The target is a YgiT-type zinc finger domain-containing protein, with the sequence: MLCMECGSTAEKGFTTDVTDLGNCLVIVRNVPCYKCTECNEIIYTADVVEHLEKIVESAKKMMQEISIIDYSKVAA

The starting binder is a nanobody, with the sequence: QLQLVESGGGLVQAGGSMRLSCAASGTYRIAMFGWHRQAPGKQRELVAKIRYNGTSYDDSVKGRFTISRDNTKNTVYLQMNSLKVEDTAVYYCAALLEDDGDKFYWGQGTQVTVSS

Here is the predicted structure of the unmutated complex.
């Protein structure tokens, strides 16, 4: 996948996604992505964003100050 | 094939505002939209981009331009405020497909002219 920022290649990989909801910090590890080899830009596909949003929404209901979740261990 | 159609360009006075639109044809999944511009005698430059996971802007336009997308219409927008003569350029919409990420798709461009 091309990087729009620098024109280099973004390769398949994994990243940690952090969402700060104000009263809850949701950390999702091992999120599938494309990462630019030069500028480290992170690109998600639509399916990944949809699943990630569901994970974050479910974590919000737990009413914890911090949630740490493995993307690969949550049912789609 | 994916086609991108820009609209909304024209003539505006410095300090004014303008909104550009770019509609993508079909039902393609677009990983990223970008707005680029090219002034006479200069290289085309990235102005703003939008991914599913965020936006970014060239320093020359931060605080003045806002990129957004409407996924139901497969359309990207560029809201341009506090326009300067230096913003005069042809503005191009660019898209990167999830399934064909080895090339950018480009629109025809729309002229934005900022007069003093």
């Amino acid at each position: 996948m091309l990087c729009m920022e620098c024109g280099s290649t973004a390769e398949k990989g994994f990243t940690t996604d952090v969402t700060d909801l104000g009263n809850c910090l949701v950390i999702v590890r091992n999120v599938p992505c494309y990462k630019c080899t030069e500028c480290n830009e992170i690109i998600y596909t639509a399916d990944v964003v949809e699943h990630l949003e569901k994970i974050v929404e479910s974590a919000k209901k737990m009413m914890q100050e911090i949630s740490i979740i493995d993307y690969s261990k949550v049912a789609a | 094939q994916l086609q991108l159609v820009e609209s909304g360009g024209g003539l505006v006075q410095a300090g004014g505002s303008m909104r550009l639109s770019c509609a993508a044809s079909g039902t393609y999944r677009i990983a990223m939209f970008g707005w680029h511009r090219q002034a006479p005698g200069k290289q085309r430059e990235l102005v703003a981009k939008i991914r599913y996971n965020g936006t970014s802007y060239d320093d020359s336009v931060k605080g003045r331009f806002t990129i957004s997308r409407d996924n139901t219409k497969n359309t990207v927008y560029l809201q341009m405020n506090s326009l300067k003569v230096e913003d005069t350029a042809v503005y191009y919409c660019a898209a990167l497909l999830e399934d064909d990420g080895d090339k950018f798709y480009w629109g025809q461009g729309t002229q934005v002219t900022v007069s003093s």

The site combines two stretches of the target. One runs from the M1–C3 strand into the loop residues M4 and E5, and the other from the E41–I43 strand, through Y44 and T45, into a helix bearing A46, D47 and V49. All three CDR loops of the nanobody reach the site, as do its framework residues H36 and L46. Numbering is sequential along each chain and follows no antibody scheme.

All structures and binding outcomes here are predicted computationally, not measured. Each round mutates the best design so far, called the parent, and is compared with it.

Round 1 makes M32T in CDR1, where methionine rests against the target's M4 and I43. The variant is favored by the calculation and becomes the parent. Threonine keeps the M4 contact and gives up I43. Nearby, the binder's L96 shifts from target M1 to M4, and its R51 loses a salt bridge to target E41. A shorter side chain may let the binder settle more closely around M4.

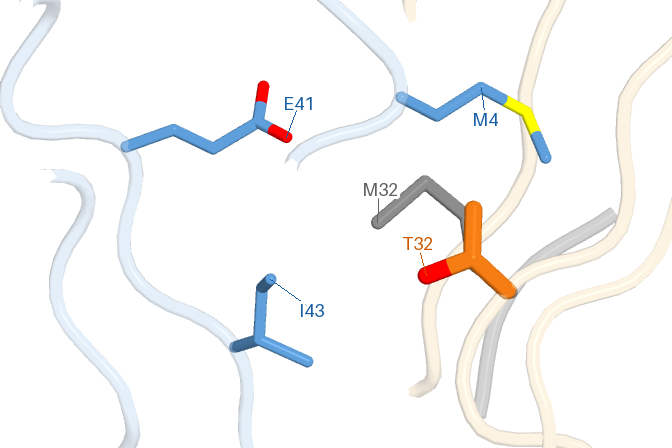
M32T beside target M4, E41 and I43, with the old side chain gray, the new one orange and target residues blue. Each close-up shows one of several predicted models, with close polar atoms joined by dashes; the discussion ignores those that don't recur across predictions.

Round 2 makes N53G in CDR2. The asparagine hydrogen-bonds to the backbone of target I42 and lies against Y44. The variant scores below the parent. Glycine holds no lasting contact, so the likely cost is the missing side chain, perhaps together with a more flexible loop.

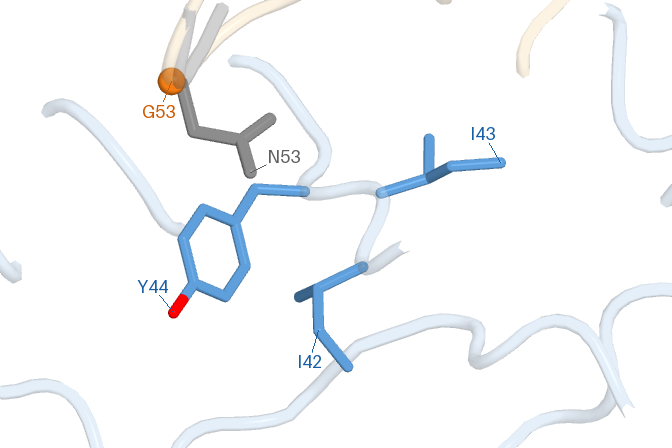
N53G beside target I42, I43 and Y44.

Round 3 makes A95F in CDR3, at an alanine that only grazes target M4. The calculation strongly disfavors it. No reliable arrangement of the complex emerges, so there are no new contacts to read. A phenyl ring may simply be too large for the space around this position.

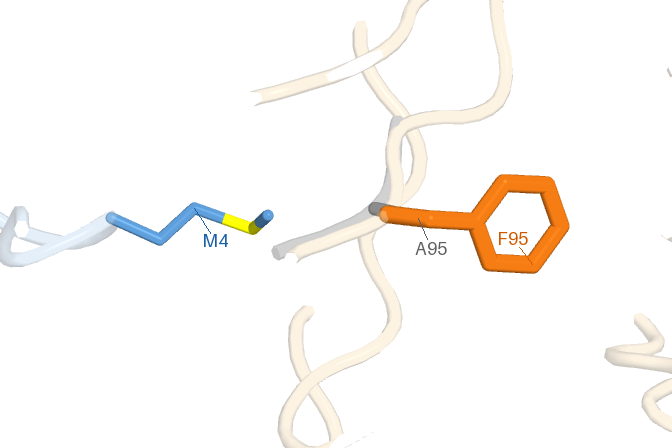
A95F laid onto the parent's pose, with target M4.

Round 4 makes R51K in CDR2, where arginine leans on target E41 and hydrogen-bonds to the backbone of I42. The variant scores level with the parent and is not kept. Lysine preserves the hydrogen bond and forms a salt bridge with E41, suggesting that either long, positive side chain can serve here.

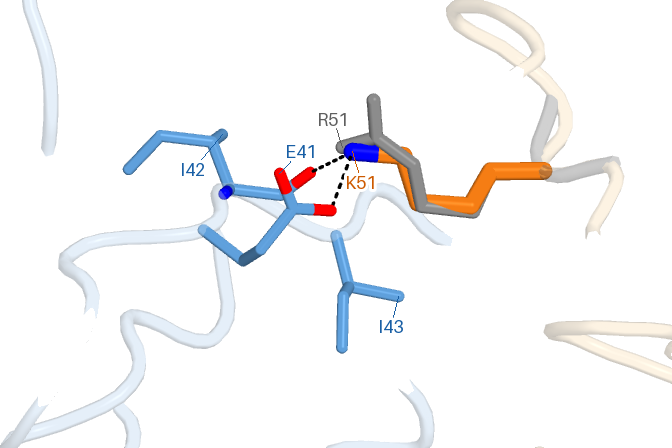
R51K beside target E41, I42 and I43.

Round 5 makes G101M in CDR3. The glycine shares a backbone-to-backbone hydrogen bond with target L2. This variant is predicted to bind far worse. The bond survives, methionine reaches target M1 and Y34, and the binder's R51 regains its salt bridge to E41. However, binder A31 loses target M1, and binder L96 moves from M4 back to M1. That rearrangement may cost more than the added contacts supply.

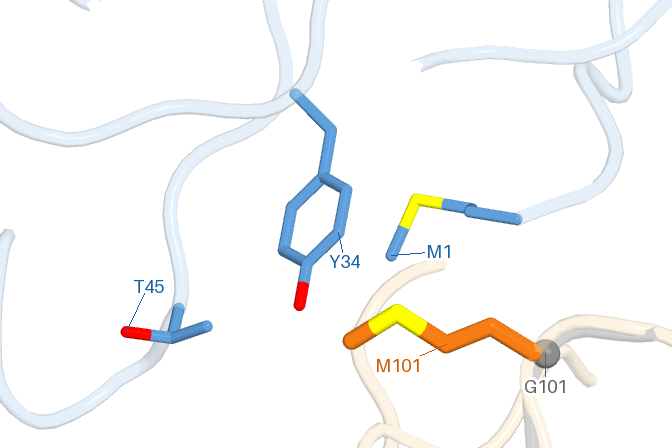
G101M beside target M1, Y34 and T45.

Round 6 combines R29G in CDR1 with A95L. The arginine forms a salt bridge with D47 on the target's helix, while the alanine grazes target M4. The pair scores far below the parent. Glycine loses the bridge, and leucine still only brushes M4. Binder L96 also loses M4, although R51 again pairs with target E41. Both the lost charge pair and crowding at position 95 are plausible causes, and this round cannot separate them.

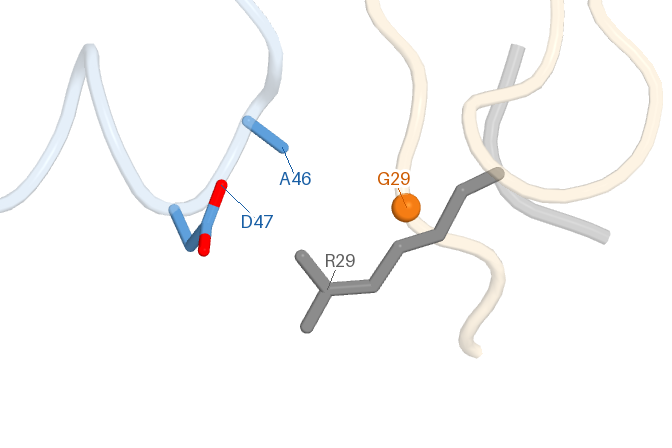
R29G beside target A46 and D47.

Round 7 makes L96I and K103L in CDR3. The leucine sits against target L2 and M4, whereas the lysine scarcely reaches L2. The variant is predicted to bind better, and both mutations pass into the parent. The new residues have the same partners as the old, so the contacts do not explain the gain. Isoleucine, which branches next to the backbone, may fit this nonpolar patch better, but neither mutation is tested alone.

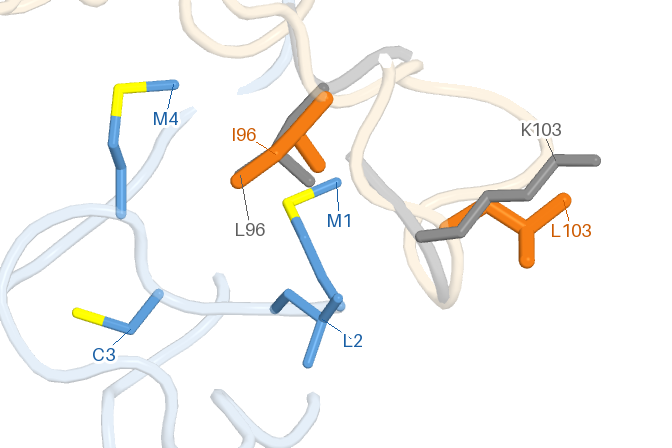
L96I and K103L beside target M1, L2, C3 and M4.

Round 8 pairs R51K with N53I. Both old residues hydrogen-bond to the backbone of target I42, with the arginine also against E41 and the asparagine against Y44. The calculation favors the pair, which is carried forward. Isoleucine trades its predecessor's hydrogen bond for nonpolar contact spanning target Y44 and V49. Lysine keeps the bond to I42, lies along E41 and I43, and forms a salt bridge with E41. Target E5 also gains closer contact with binder K49 and a hydrogen bond from binder S56. Since R51K alone is neutral in an earlier parent, the isoleucine is the likelier source of the gain, though the two may cooperate.

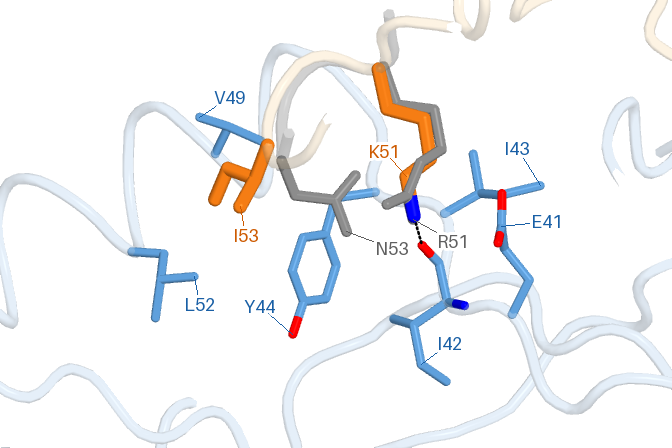
R51K and N53I beside target E41, I42, I43, Y44, V49 and L52.

Round 9 combines A95L with G101W, replacing the alanine near target M4 and the glycine bonded to the backbone of target L2. The result scores below the parent. Leucine adds little at M4, and tryptophan loses the backbone bond without finding a steady partner. Instead, binder D100 hydrogen-bonds to target Y34, while binder D102 bonds to the M1 backbone and touches L2. CDR3 appears to rearrange, but either mutation could carry the penalty.

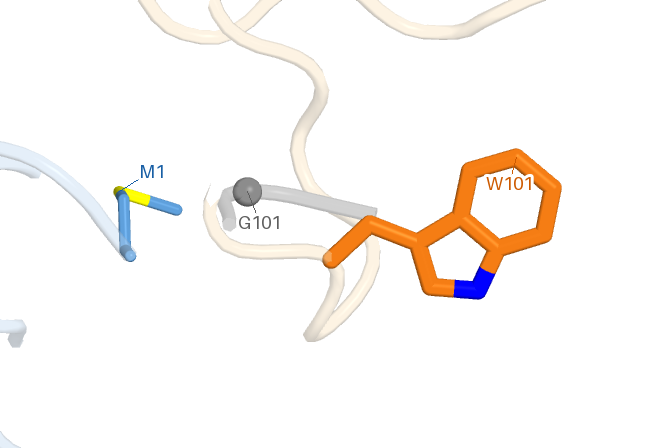
G101W beside target M1.

Round 10 makes T32F and K49W. The threonine touches target M4, and the CDR2 lysine lies across M4 and E5, forming salt bridges with E5 and E41. The variant is disfavored by the calculation. Phenylalanine reaches target C3, M4 and I43, while tryptophan contacts M4, E5 and E41 and hydrogen-bonds to E5. The salt bridges from position 49 are gone, and binder K51 no longer rests against E41. Extra aromatic surface seems not to repay the crowding or the lost charge.

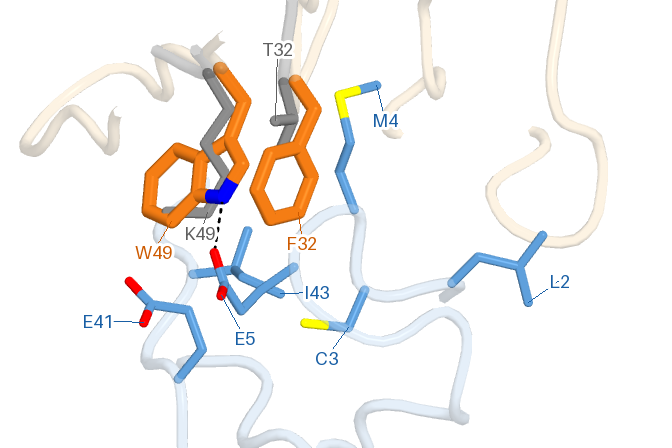
K49W and T32F beside target L2, C3, M4, E5, E41 and I43.

Round 11 makes I53F and D102I. The isoleucine spans target Y44 and V49, and the CDR3 aspartate lies at the fringe of target M1 and L2. Binding is predicted to be worse. Phenylalanine retains Y44 but loses V49, and the new isoleucine only skims L2. Losing the helix contact is a likely cause, although D102I may contribute.

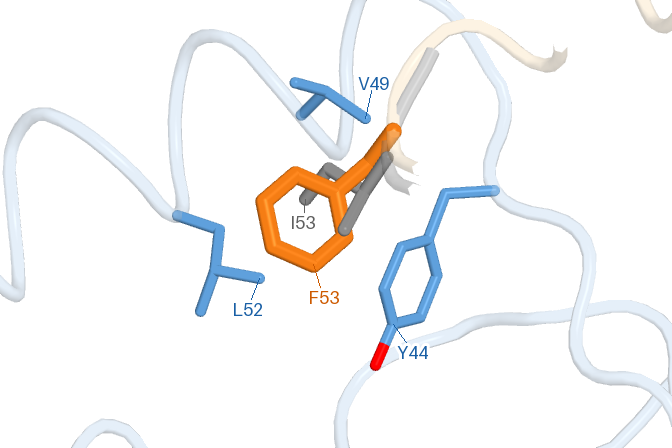
I53F beside target Y44, V49 and L52.

Round 12 makes I53F alone, again replacing the side chain that meets target Y44 and V49. It too scores below the parent. The V49 contact is lost as before, so this mutation suffices for a penalty. Shape seems to matter as well as hydrophobicity, with a branched aliphatic group fitting where a flat ring fits less well.

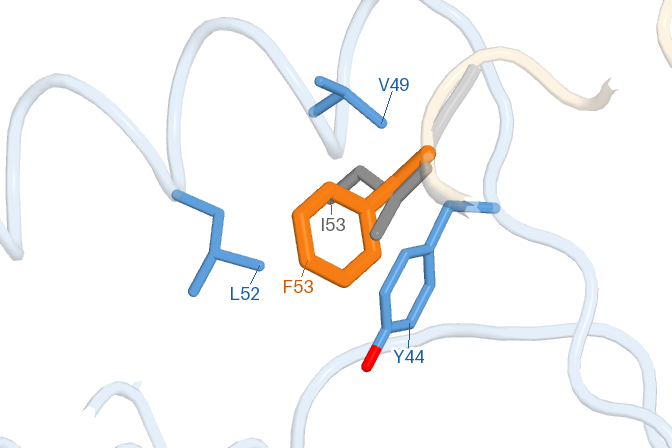
I53F with target Y44, V49 and L52 around it.

Round 13 makes E98P in CDR3. The glutamate rests on target T45 and hydrogen-bonds to the backbone of A46. The variant scores far below the parent, and the calculation cannot place it on the target with confidence. A carboxylate suits the exposed backbone NH groups at the start of a helix. Proline cannot take that role and also constrains its own backbone, and either effect could explain the result.

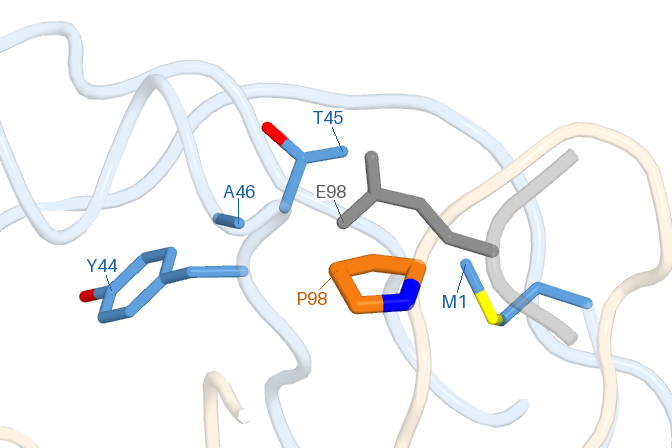
E98P beside target M1, Y44, T45 and A46.

Round 14 combines F33Y in CDR1 with G101F. The old phenylalanine is marginally in contact with target M4, and the glycine bonds to the backbone of target L2. The prediction is essentially unchanged, and the parent stays. Tyrosine remains peripheral, while F101 loses the backbone bond and only brushes target M1. Binder D100 gains a salt bridge to target K12 and a hydrogen bond to Y34, and binder D102 bonds to the M1 backbone. These contacts may compensate, so a large residue at 101 is not always costly.

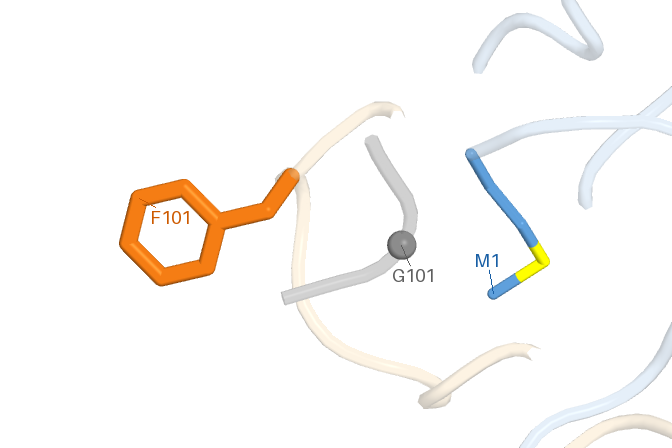
G101F beside target M1.

Round 15 makes F33M and L103K, at residues that only skirt target M4 and L2, respectively. The calculation has no clear preference, and neither mutation is kept. Both new side chains stay at the margin, and binder K51 loses contact with target I43. That lysine can return to 103 without evident cost hints that L96I matters more in round 7, though F33M clouds the comparison.

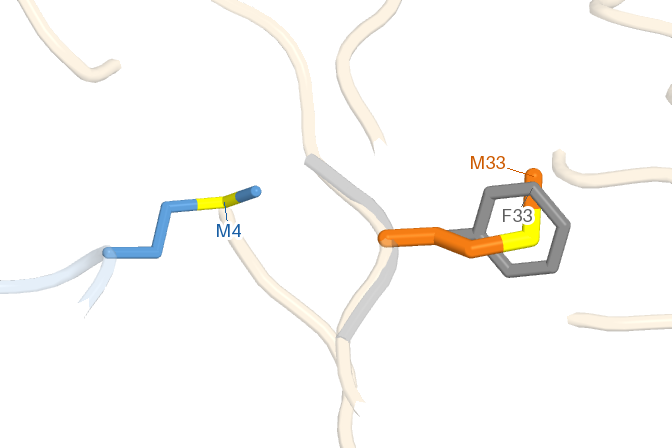
F33M beside target M4.

Round 16 makes F33I alone, at the same glancing contact with target M4. It scores about the same as the parent, which is retained. Isoleucine is just as peripheral, and although binder K49 and K51 ease away from target E5 and I43, the effect seems small. Position 33 appears to accept varied hydrophobic side chains.

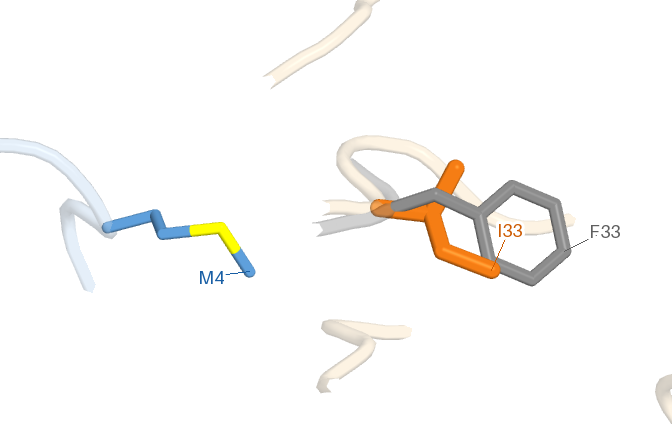
F33I beside target M4.

Round 17 makes Y52S and E98S. The CDR2 tyrosine covers target T45, A46 and V49, and the glutamate meets T45 and the A46 backbone. The pair is strongly disfavored, and no dependable model of the complex results. Serine is probably too short to replace either side chain at the start of the helix, but the share of each mutation is unknown.

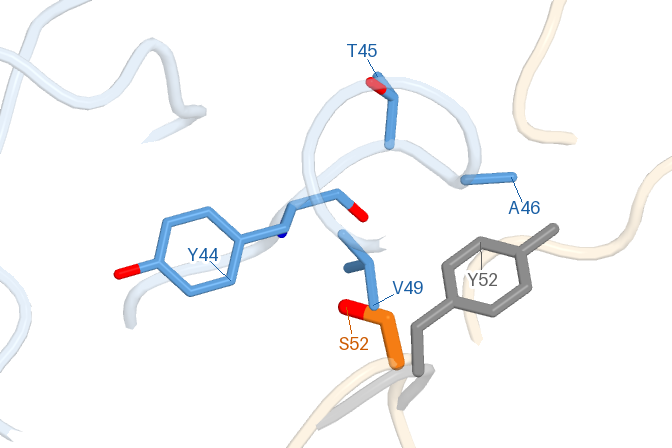
Y52S laid onto the parent's pose, with target Y44, T45, A46 and V49.

Round 18 makes G34I and K49V. The CDR1 glycine lies just within reach of target M4, and the lysine touches M4 and pairs with E5 and E41. The variant is predicted to bind far worse, and its placement on the target is uncertain. Isoleucine may crowd a spot that had no side chain, while valine removes both reach and charge. Either could be responsible.

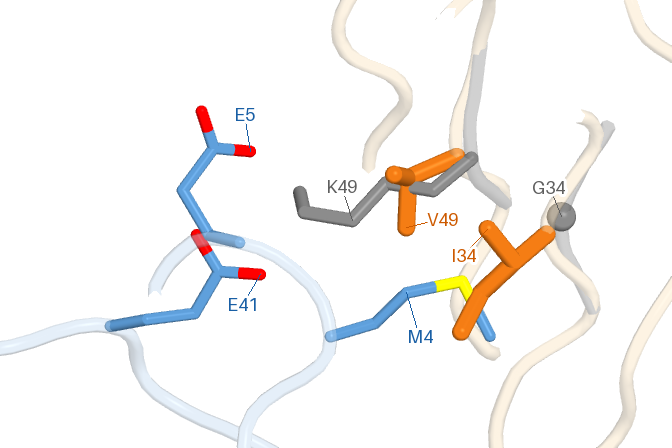
K49V and G34I laid onto the parent's pose, with target M4, E5 and E41.

Round 19 makes K49S and S56T in CDR2, replacing that same lysine and the serine that hydrogen-bonds to target E5. The variant scores on a par with the parent and does not replace it. S49 keeps contact with target M4 but loses the salt bridges, while T56 retains the hydrogen bond and also nestles against E5. Either the bridges contribute less than their appearance suggests, or threonine offsets their loss.

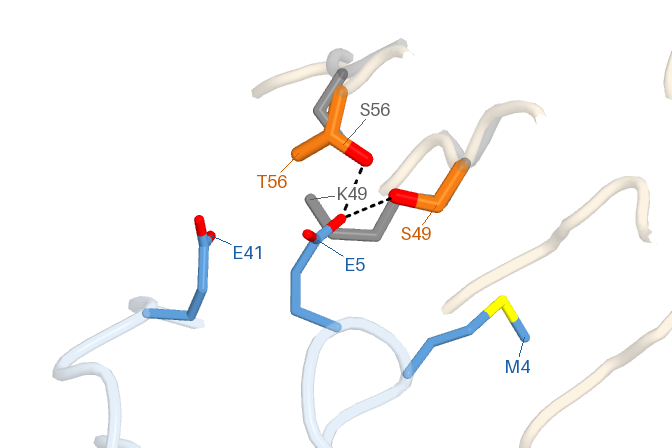
K49S and S56T beside target M4, E5 and E41.

The best design overall is the parent established in round 8, carrying M32T, R51K, N53I, L96I and K103L. It is predicted to bind far better than the start, and its interface is modelled with confidence. Its sequence is: QLQLVESGGGLVQAGGSMRLSCAASGTYRIATFGWHRQAPGKQRELVAKIKYIGTSYDDSVKGRFTISRDNTKNTVYLQMNSLKVEDTAVYYCAAILEDDGDLFYWGQGTQVTVSS

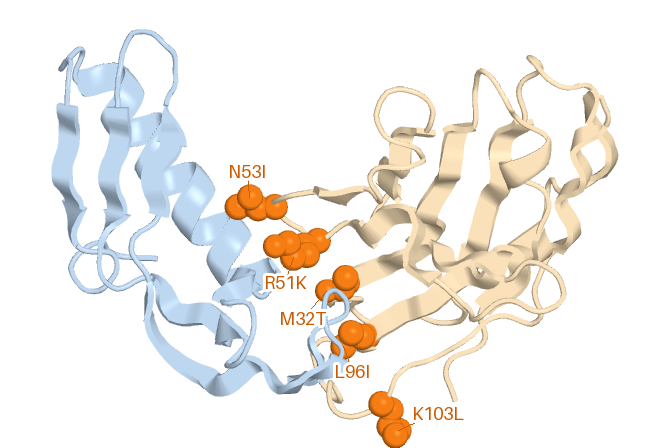
The whole final complex, with the target pale blue, the binder pale orange and the side chains that differ from the start as orange spheres.

The predictions favor a binder that fits closely around the target's nonpolar M1, L2 and M4. Binder A31, H36, L46, I96 and F104 line this patch, along with a compact threonine at 32. Glycine at 101 adds a backbone bond to target L2, and no variant replacing it scores higher. Facing the target's acidic E5 and E41, the favored design offers a long, positive side chain at 51 that also bonds to the I42 backbone, a hydroxyl at 56, and lysine at 49, although serine there is tolerated alongside T56.

Around the target's helix, the predictions favor a branched aliphatic residue at binder position 53, spanning target Y44 and V49. They also favor keeping the binder's aromatic Y52, the E98 carboxylate at the A46 backbone, and the positive R29 opposite target D47, though Y52 and R29 are only changed in pairs. Binder positions 33 and 103 appear permissive. The changes to avoid are glycine or phenylalanine at 53, proline at 98, methionine at 101 and bulk at 95, and, on the weaker evidence of paired mutations, larger side chains at 32, 34 and 49, all close to the target's M4.